# Side-chain swaps in a minibinder against prophage PssSM-02

The binder covers a mostly helical surface of a protein from the Pseudomonas prophage PssSM-02, where aliphatic side chains and tryptophans lie among acidic and basic residues. The binder has 72 residues and meets this surface with its first two helices.

Target sequence: MGQRQTQILKHDLKAVAEDLKWASVDLVQIAERLRGTENESDAWAILRIVGVLINGEDRLSKYAAEVKSGRIARSKA

Starting binder sequence: MNFEQRAFAFAFETSARYGLSPEDRAEAMRIAAHVIKENEHVTDPRELDQAYQGLLPILEAHARRAVRRAAQ

Co-folded model of the target and the binder:
């Protein structure tokens, strides 16, 4: 795998992780607006989804580090 | 409430109590999510309670640090 392909893959993984991070920030704000209302159970459902996004962010960040170190590479088409 | 709900509830309530920014609230939720993941295979309620009790001061310390940064 070439240096350019490694950089693109690493960048894509980090970009998706960043998207998940900001989605989780927005969802926490929505859950905050629902707390203390008749829709509090929806706030809990949203917080469970936040947990899923945070775990996904961490996993993608680890894969990006493995791409940088050479432990993960895209196979040639 | 199960362990996951207790952990997220405390992170959420502490973040609100200290008036943390959206990013610092998300960090508090990230801290709770990591502890939940670390204990995903634990079924012993005593061990889960110990993990919960250990999480509380970590979230308080995060909140206090975030407040200090905002005041500078």
């Amino acid at each position: 795998m070439g240096q350019r392909q490694t950089q693109i893959l690493k960048h894509d993984l980090k970009a998706v992780a960043e998207d998940l991070k900001w989605a989780s920030v927005d969802l926490v704000q929505i859950a905050e607006r629902l707390r203390g209302t008749e829709n509090e159970s929806d706030a809990w459902a949203i917080l469970r989804i936040v947990g899923v996004l945070i775990n996904g962010e961490d996993r993608l960040s680890k894969y990006a580090a493995e791409v940088k170190s050479g432990r993960i590479a895209r196979s040639k088409a | 409430m199960n362990f996951e709900q207790r952990a997220f509830a405390f992170a959420f309530e502490t973040s609100a109590r200290y008036g943390l920014s959206p990013e610092d609230r998300a960090e508090a939720m990230r801290i709770a999510a990591h502890v939940i993941k670390e204990n995903e295979h634990v079924t012993d309620p005593r061990e889960l309670d110990q993990a919960y009790q250990g999480l509380l001061p970590i979230l308080e310390a995060h909140a206090r640090r975030a407040v200090r940064r905002a005041a500078q």

All structures and effects on binding are computed by a model rather than measured. Each trial applies one or two swaps to the reference, the best design so far, and is compared with it. Swapped residues always belong to the binder.

## The surface around target V28, W44 and L47

Trial 1 combines E13D in helix 1 with M29Q in helix 2. E13 has no stable partner, while M29 rests on target V28 and L47. Computed binding goes up sharply, and both swaps enter the reference. D13 forms a salt bridge with target R35, and Q29 keeps the methionine's contacts. Elsewhere, binder E4 gains packing and a salt bridge with target R48, and binder E23 reaches target K21. The new charge pairs plausibly help, though neither swap can be credited alone.

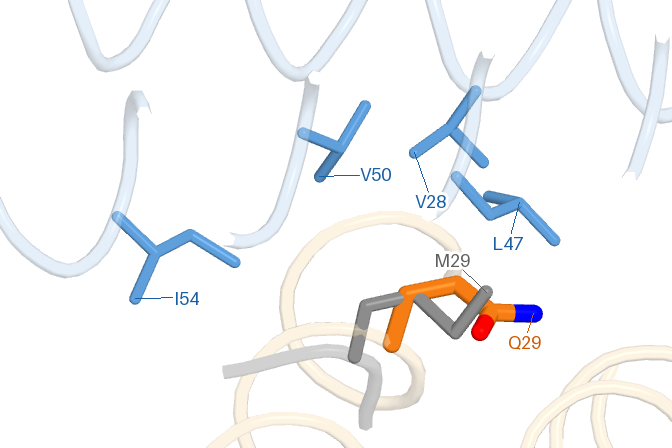
M29Q near target V28, L47, V50 and I54, with the old side chain gray, the new one orange and target residues blue. Dashes in these pictures mark polar contacts in a single prediction; a bond that most other predictions lack is treated as absent in the text.

Trial 2 makes F12L in helix 1, where the ring lies against target A31, E32, R35 and L47. Predicted binding is about the same, and F12 stays. Leucine loses only A31, while binder F8 and A9 gain contact with target R48 and W44, respectively. A smaller hydrophobic side chain apparently suffices.

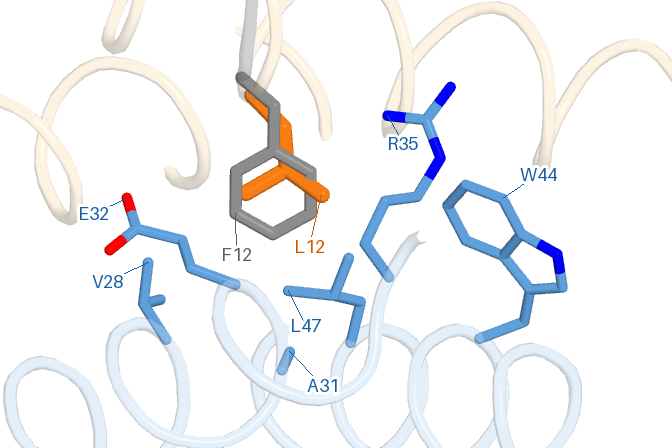
F12L among target V28, A31, E32, R35, W44 and L47.

Trial 3 pairs Q5R with F8L in helix 1. Both original residues touch target W44, and F8 also meets L47. The variant is predicted to bind far more weakly and is dropped. It cannot be placed reliably on the target, so its contacts are unknown. Losing a ring beside W44 or adding positive charge near target R48 could be responsible.

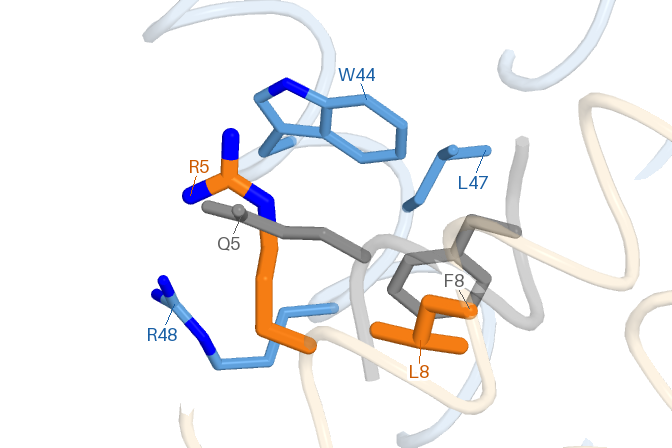
F8L and Q5R beside target W44, L47 and R48.

## Helix 2 beside target N55, E32 and D58

Trial 4 introduces K37T at a lysine that only grazes target N55. Computed binding holds roughly level, and the reference stands. Threonine makes no lasting contact, which suggests that this peripheral position contributes little.

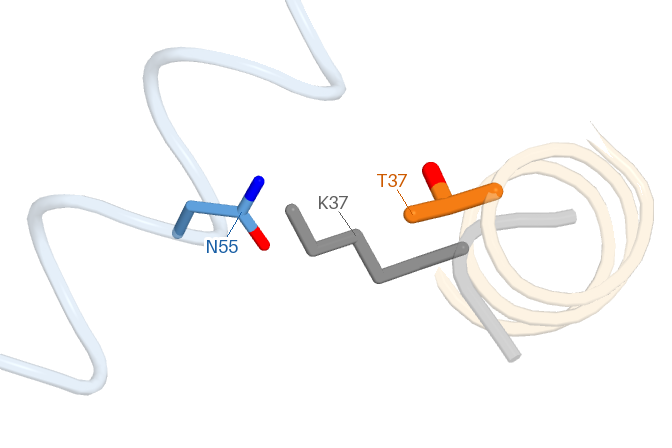
K37T near target N55.

In trial 5, R25H replaces an arginine salt-bridged to target E32, and H34L replaces a histidine that brushes target I54 and D58. Predicted binding is weaker, so neither is kept. H25 leans on target V28 without the bridge, and L34 scarcely reaches D58. The cost may come from the lost charge pair or from placing a nonpolar side chain beside an aspartate.

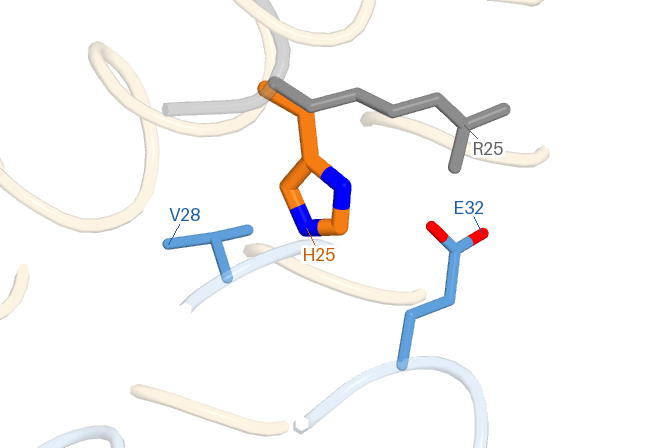
R25H beside target V28 and E32.

## Helix 1 and the patch at target I54 and D58

Trial 6 makes F10A at a helix 1 position with no sustained target contact. The variant is expected to be a stronger binder and becomes the reference. A10 has no steady partner either, but binder F8 now touches target R48. Removing the bulky ring may let the helix settle differently, although the contacts do not establish a cause.

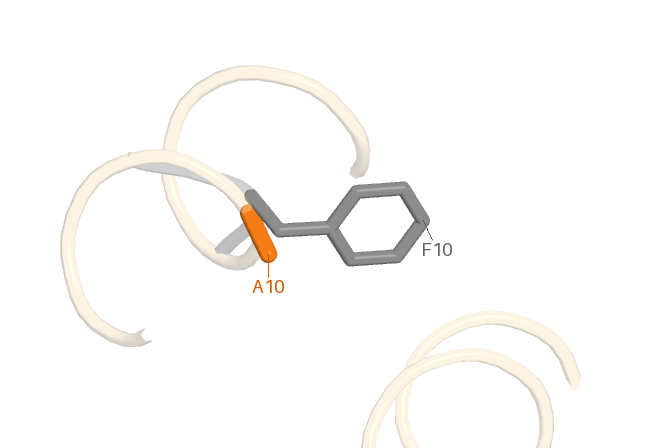
F10A, with no target residue close enough to be drawn.

Trial 7 joins Q5L with R30Y. Q5 lies on target W44, while R30, in helix 2, rests on target I54 and forms salt bridges with E57 and D58. Computed binding goes down steeply, and the pair is discarded. No dependable bound arrangement emerges, so contacts cannot show whether one swap or their combination is responsible.

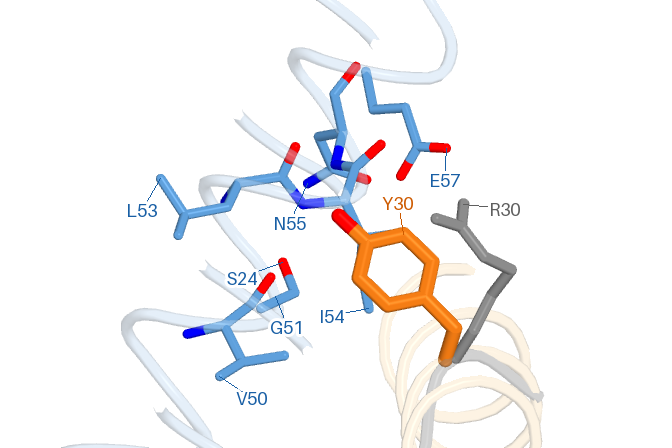
R30Y laid onto the reference pose, near target residues including I54, N55 and E57.

Trial 8 tests Q5M alone, again at the glutamine against target W44. Predicted binding is much weaker, and Q5 remains. Methionine still touches W44, so the contacts do not explain the loss.

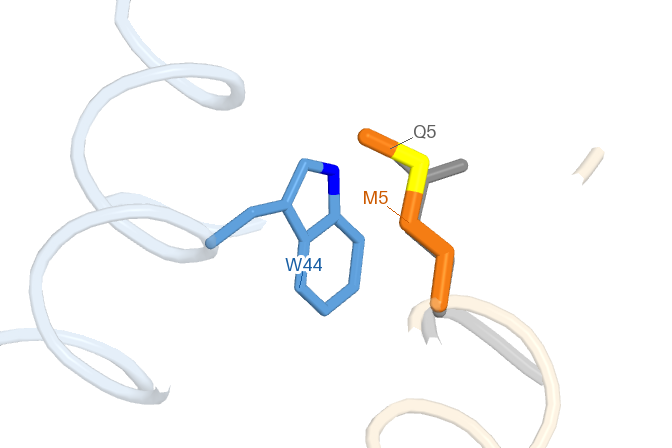
Q5M beside target W44.

Trial 9 combines D13E with H34R. D13 is salt-bridged to target R35, and H34 touches target I54 while hydrogen-bonding to D58. This design is expected to be a weaker binder and is set aside. E13 keeps the bridge, and R34 retains I54 while pairing with D58. Binder R30 loses its own bridge to D58, binder F12 leaves target W44, and binder A26 gains target V28. The arginines may compete for one carboxylate, or the longer acid may shift helix 1.

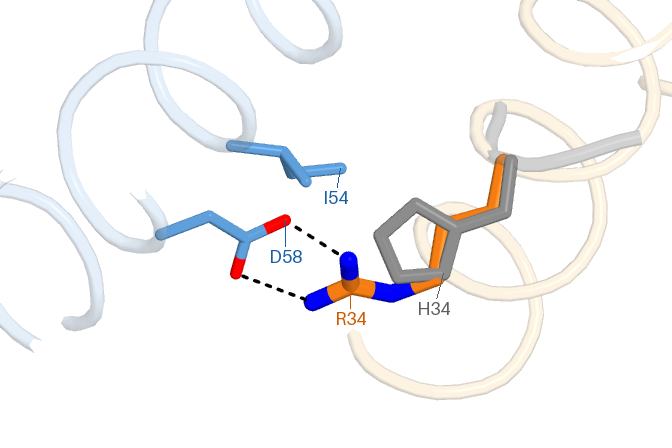
H34R beside target I54 and D58.

## Helix 2 across target V25 and its neighbours

Trial 10 makes A26Y at an alanine that sits against target V25. The variant is predicted to bind more tightly and becomes the reference. Tyrosine spreads over target K21, S24, V25 and I54 and hydrogen-bonds to E57. Its ring probably fills space that alanine leaves open, with the hydroxyl suiting the acidic edge.

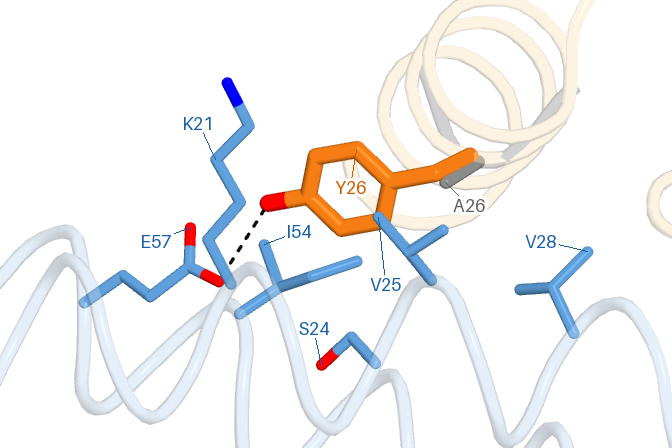
A26Y among target K21, S24, V25, V28, I54 and E57.

Trial 11 couples E23A with R25M. E23 touches target W22 and forms a salt bridge with K21, while R25 pairs with target E32. Computed binding hardly moves, and the reference is retained. Both bridges disappear: A23 just brushes target V25, and M25 lies along V28 and E32. Either these charge pairs add little or methionine's packing offsets their loss.

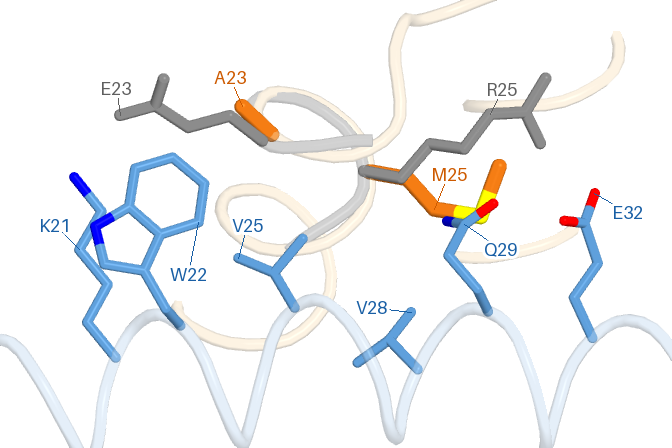
R25M and E23A near target K21, W22, V25, V28, Q29 and E32.

Trial 12 applies P22S, at a proline touching target Q29, and H34Y, at a histidine hydrogen-bonded to target D58. Predicted binding is similar, and neither swap is adopted. Serine still meets Q29, while tyrosine keeps the hydrogen bond and adds contact with target I54. Each seems able to do its predecessor's job.

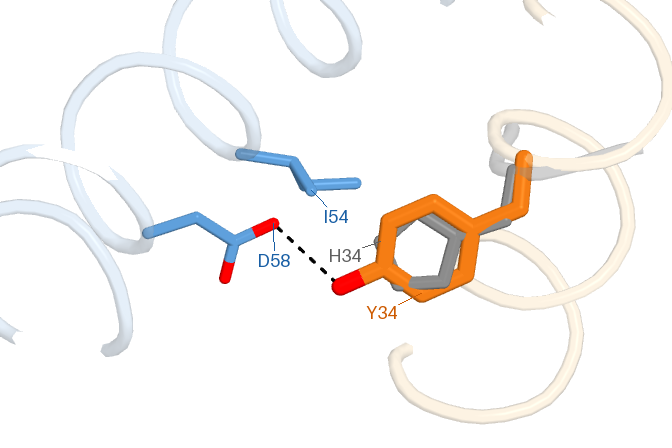
H34Y beside target I54 and D58.

## Helix 1 between target R35 and W44

Trial 13 pairs Q5L with A9Q. Q5 rests on target W44, and A9 only skims target R35 and W44. Computed binding is essentially unchanged, and the reference stands. Both new residues touch W44, and Q9 hydrogen-bonds to R35. Leucine is thus tolerated at position 5 here, unlike methionine in trial 8, perhaps owing to its shape or to support from binder Q9 or Y26.

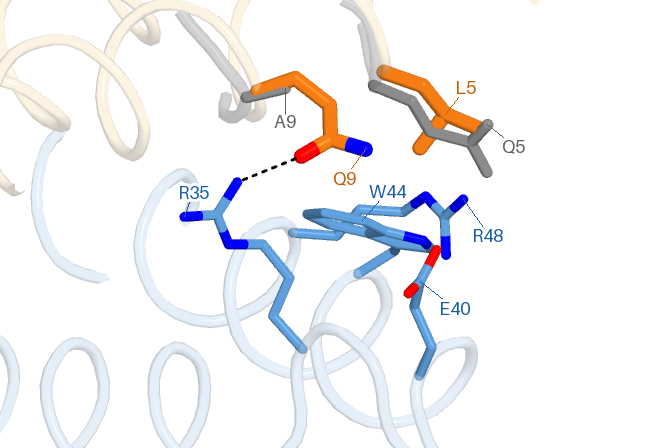
A9Q and Q5L near target R35, E40, W44 and R48.

Trial 14 makes A9V at the same alanine on the fringe of target R35 and W44. The variant is predicted to bind about as tightly, and A9 stays. Valine settles against W44, but this small hydrophobic contact apparently adds little.

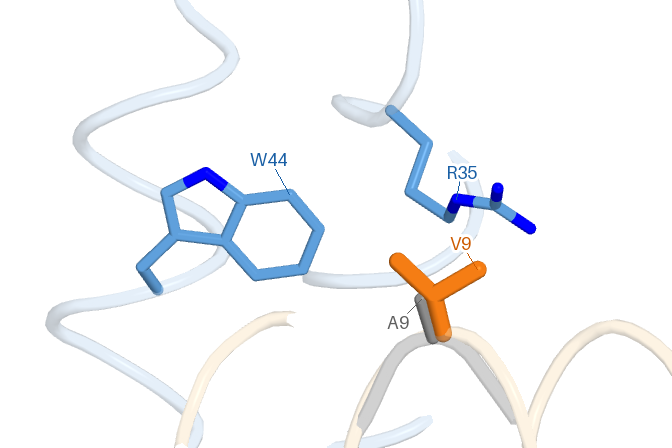
A9V beside target R35 and W44.

## The salt bridges of helix 2

Trial 15 applies R25A to the arginine paired with target E32. Computed binding stays level, leaving the reference in place. Alanine makes only glancing contact with target V28 and Q29, so the bridge appears dispensable. This points toward H34L as the cost in trial 5, although that trial has histidine at position 25 and an earlier reference.

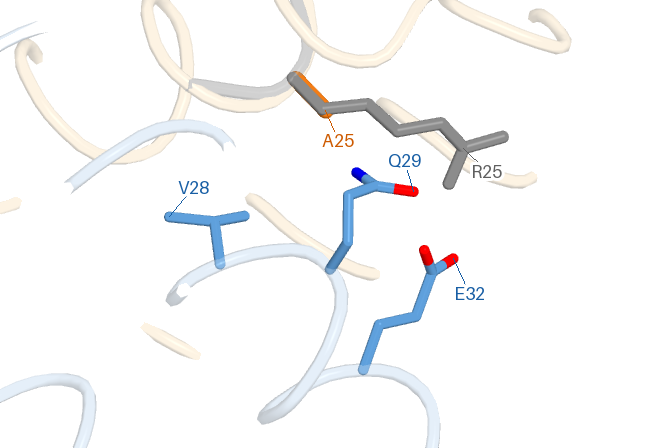
R25A near target V28, Q29 and E32.

Trial 16 makes E23Q, where glutamate touches target K21 and W22 and pairs with the lysine's charge. Predicted binding is little changed, and E23 remains. Glutamine preserves the packing without the salt bridge, which suggests, as in trial 11, that this charge matters little.

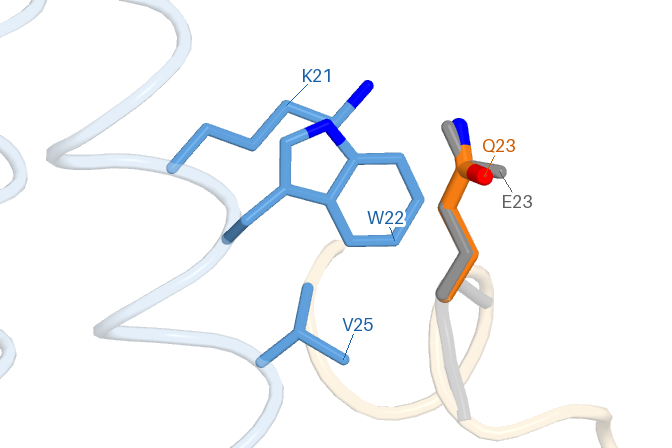
E23Q near target K21, W22 and V25.

Trial 17 tests R30Y alone, at the arginine that lies on target I54 and bridges to E57 and D58. The variant is expected to be a comparable binder and is not carried forward. Tyrosine rests against I54 and D58 and hydrogen-bonds to the latter, plausibly compensating for the lost bridges. Each swap from trial 7 is therefore tolerated in another setting, so that large predicted loss may reflect their combination or the absence of binder Y26.

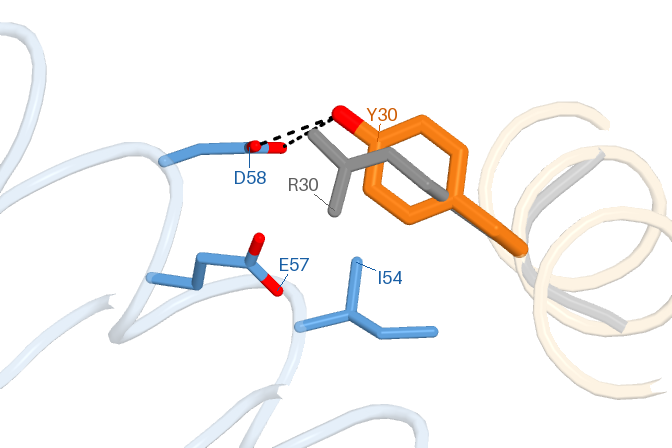
R30Y beside target I54, E57 and D58.

## The whole interface

The best design is the variant from trial 10, carrying F10A, E13D, A26Y and M29Q. Its predicted binding is far stronger than that of the start, and its interface is modelled with confidence.

Final binder sequence: MNFEQRAFAAAFDTSARYGLSPEDRYEAQRIAAHVIKENEHVTDPRELDQAYQGLLPILEAHARRAVRRAAQ

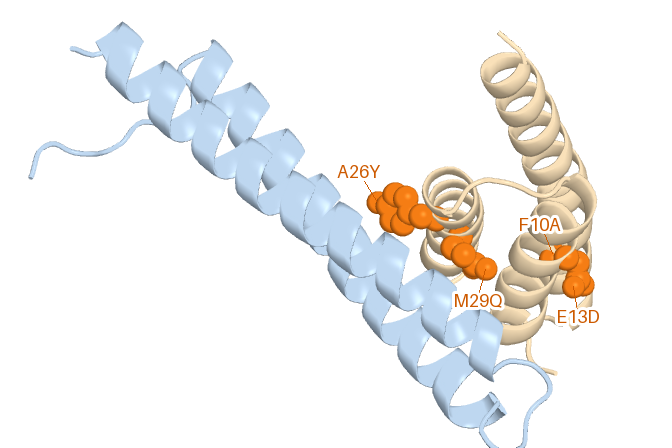
The final complex, with the target pale blue, the binder pale orange and side chains that differ from the start as orange spheres.

On binder helix 1, the predictions favor hydrophobic cover from F8 over target W44 and L47, and from phenylalanine or leucine at position 12. They also favor alanine over phenylalanine at position 10. The acids E4 and D13 face target R48 and R35, with D13 supported only jointly with binder Q29, which lies over target V28 and L47.

On helix 2, the predictions favor tyrosine at position 26, spanning target V25 and I54 and reaching E57. Positions 30 and 34 suit side chains that offer a polar group to target D58: arginine or tyrosine at 30, and histidine or tyrosine at 34. Binder positions 9, 22, 23, 25 and 37 appear permissive.

The clearest swap to avoid is Q5M. The pairs Q5R with F8L, Q5L with R30Y, R25H with H34L, and D13E with H34R also lower computed binding, so the predictions favor caution around target W44 and D58.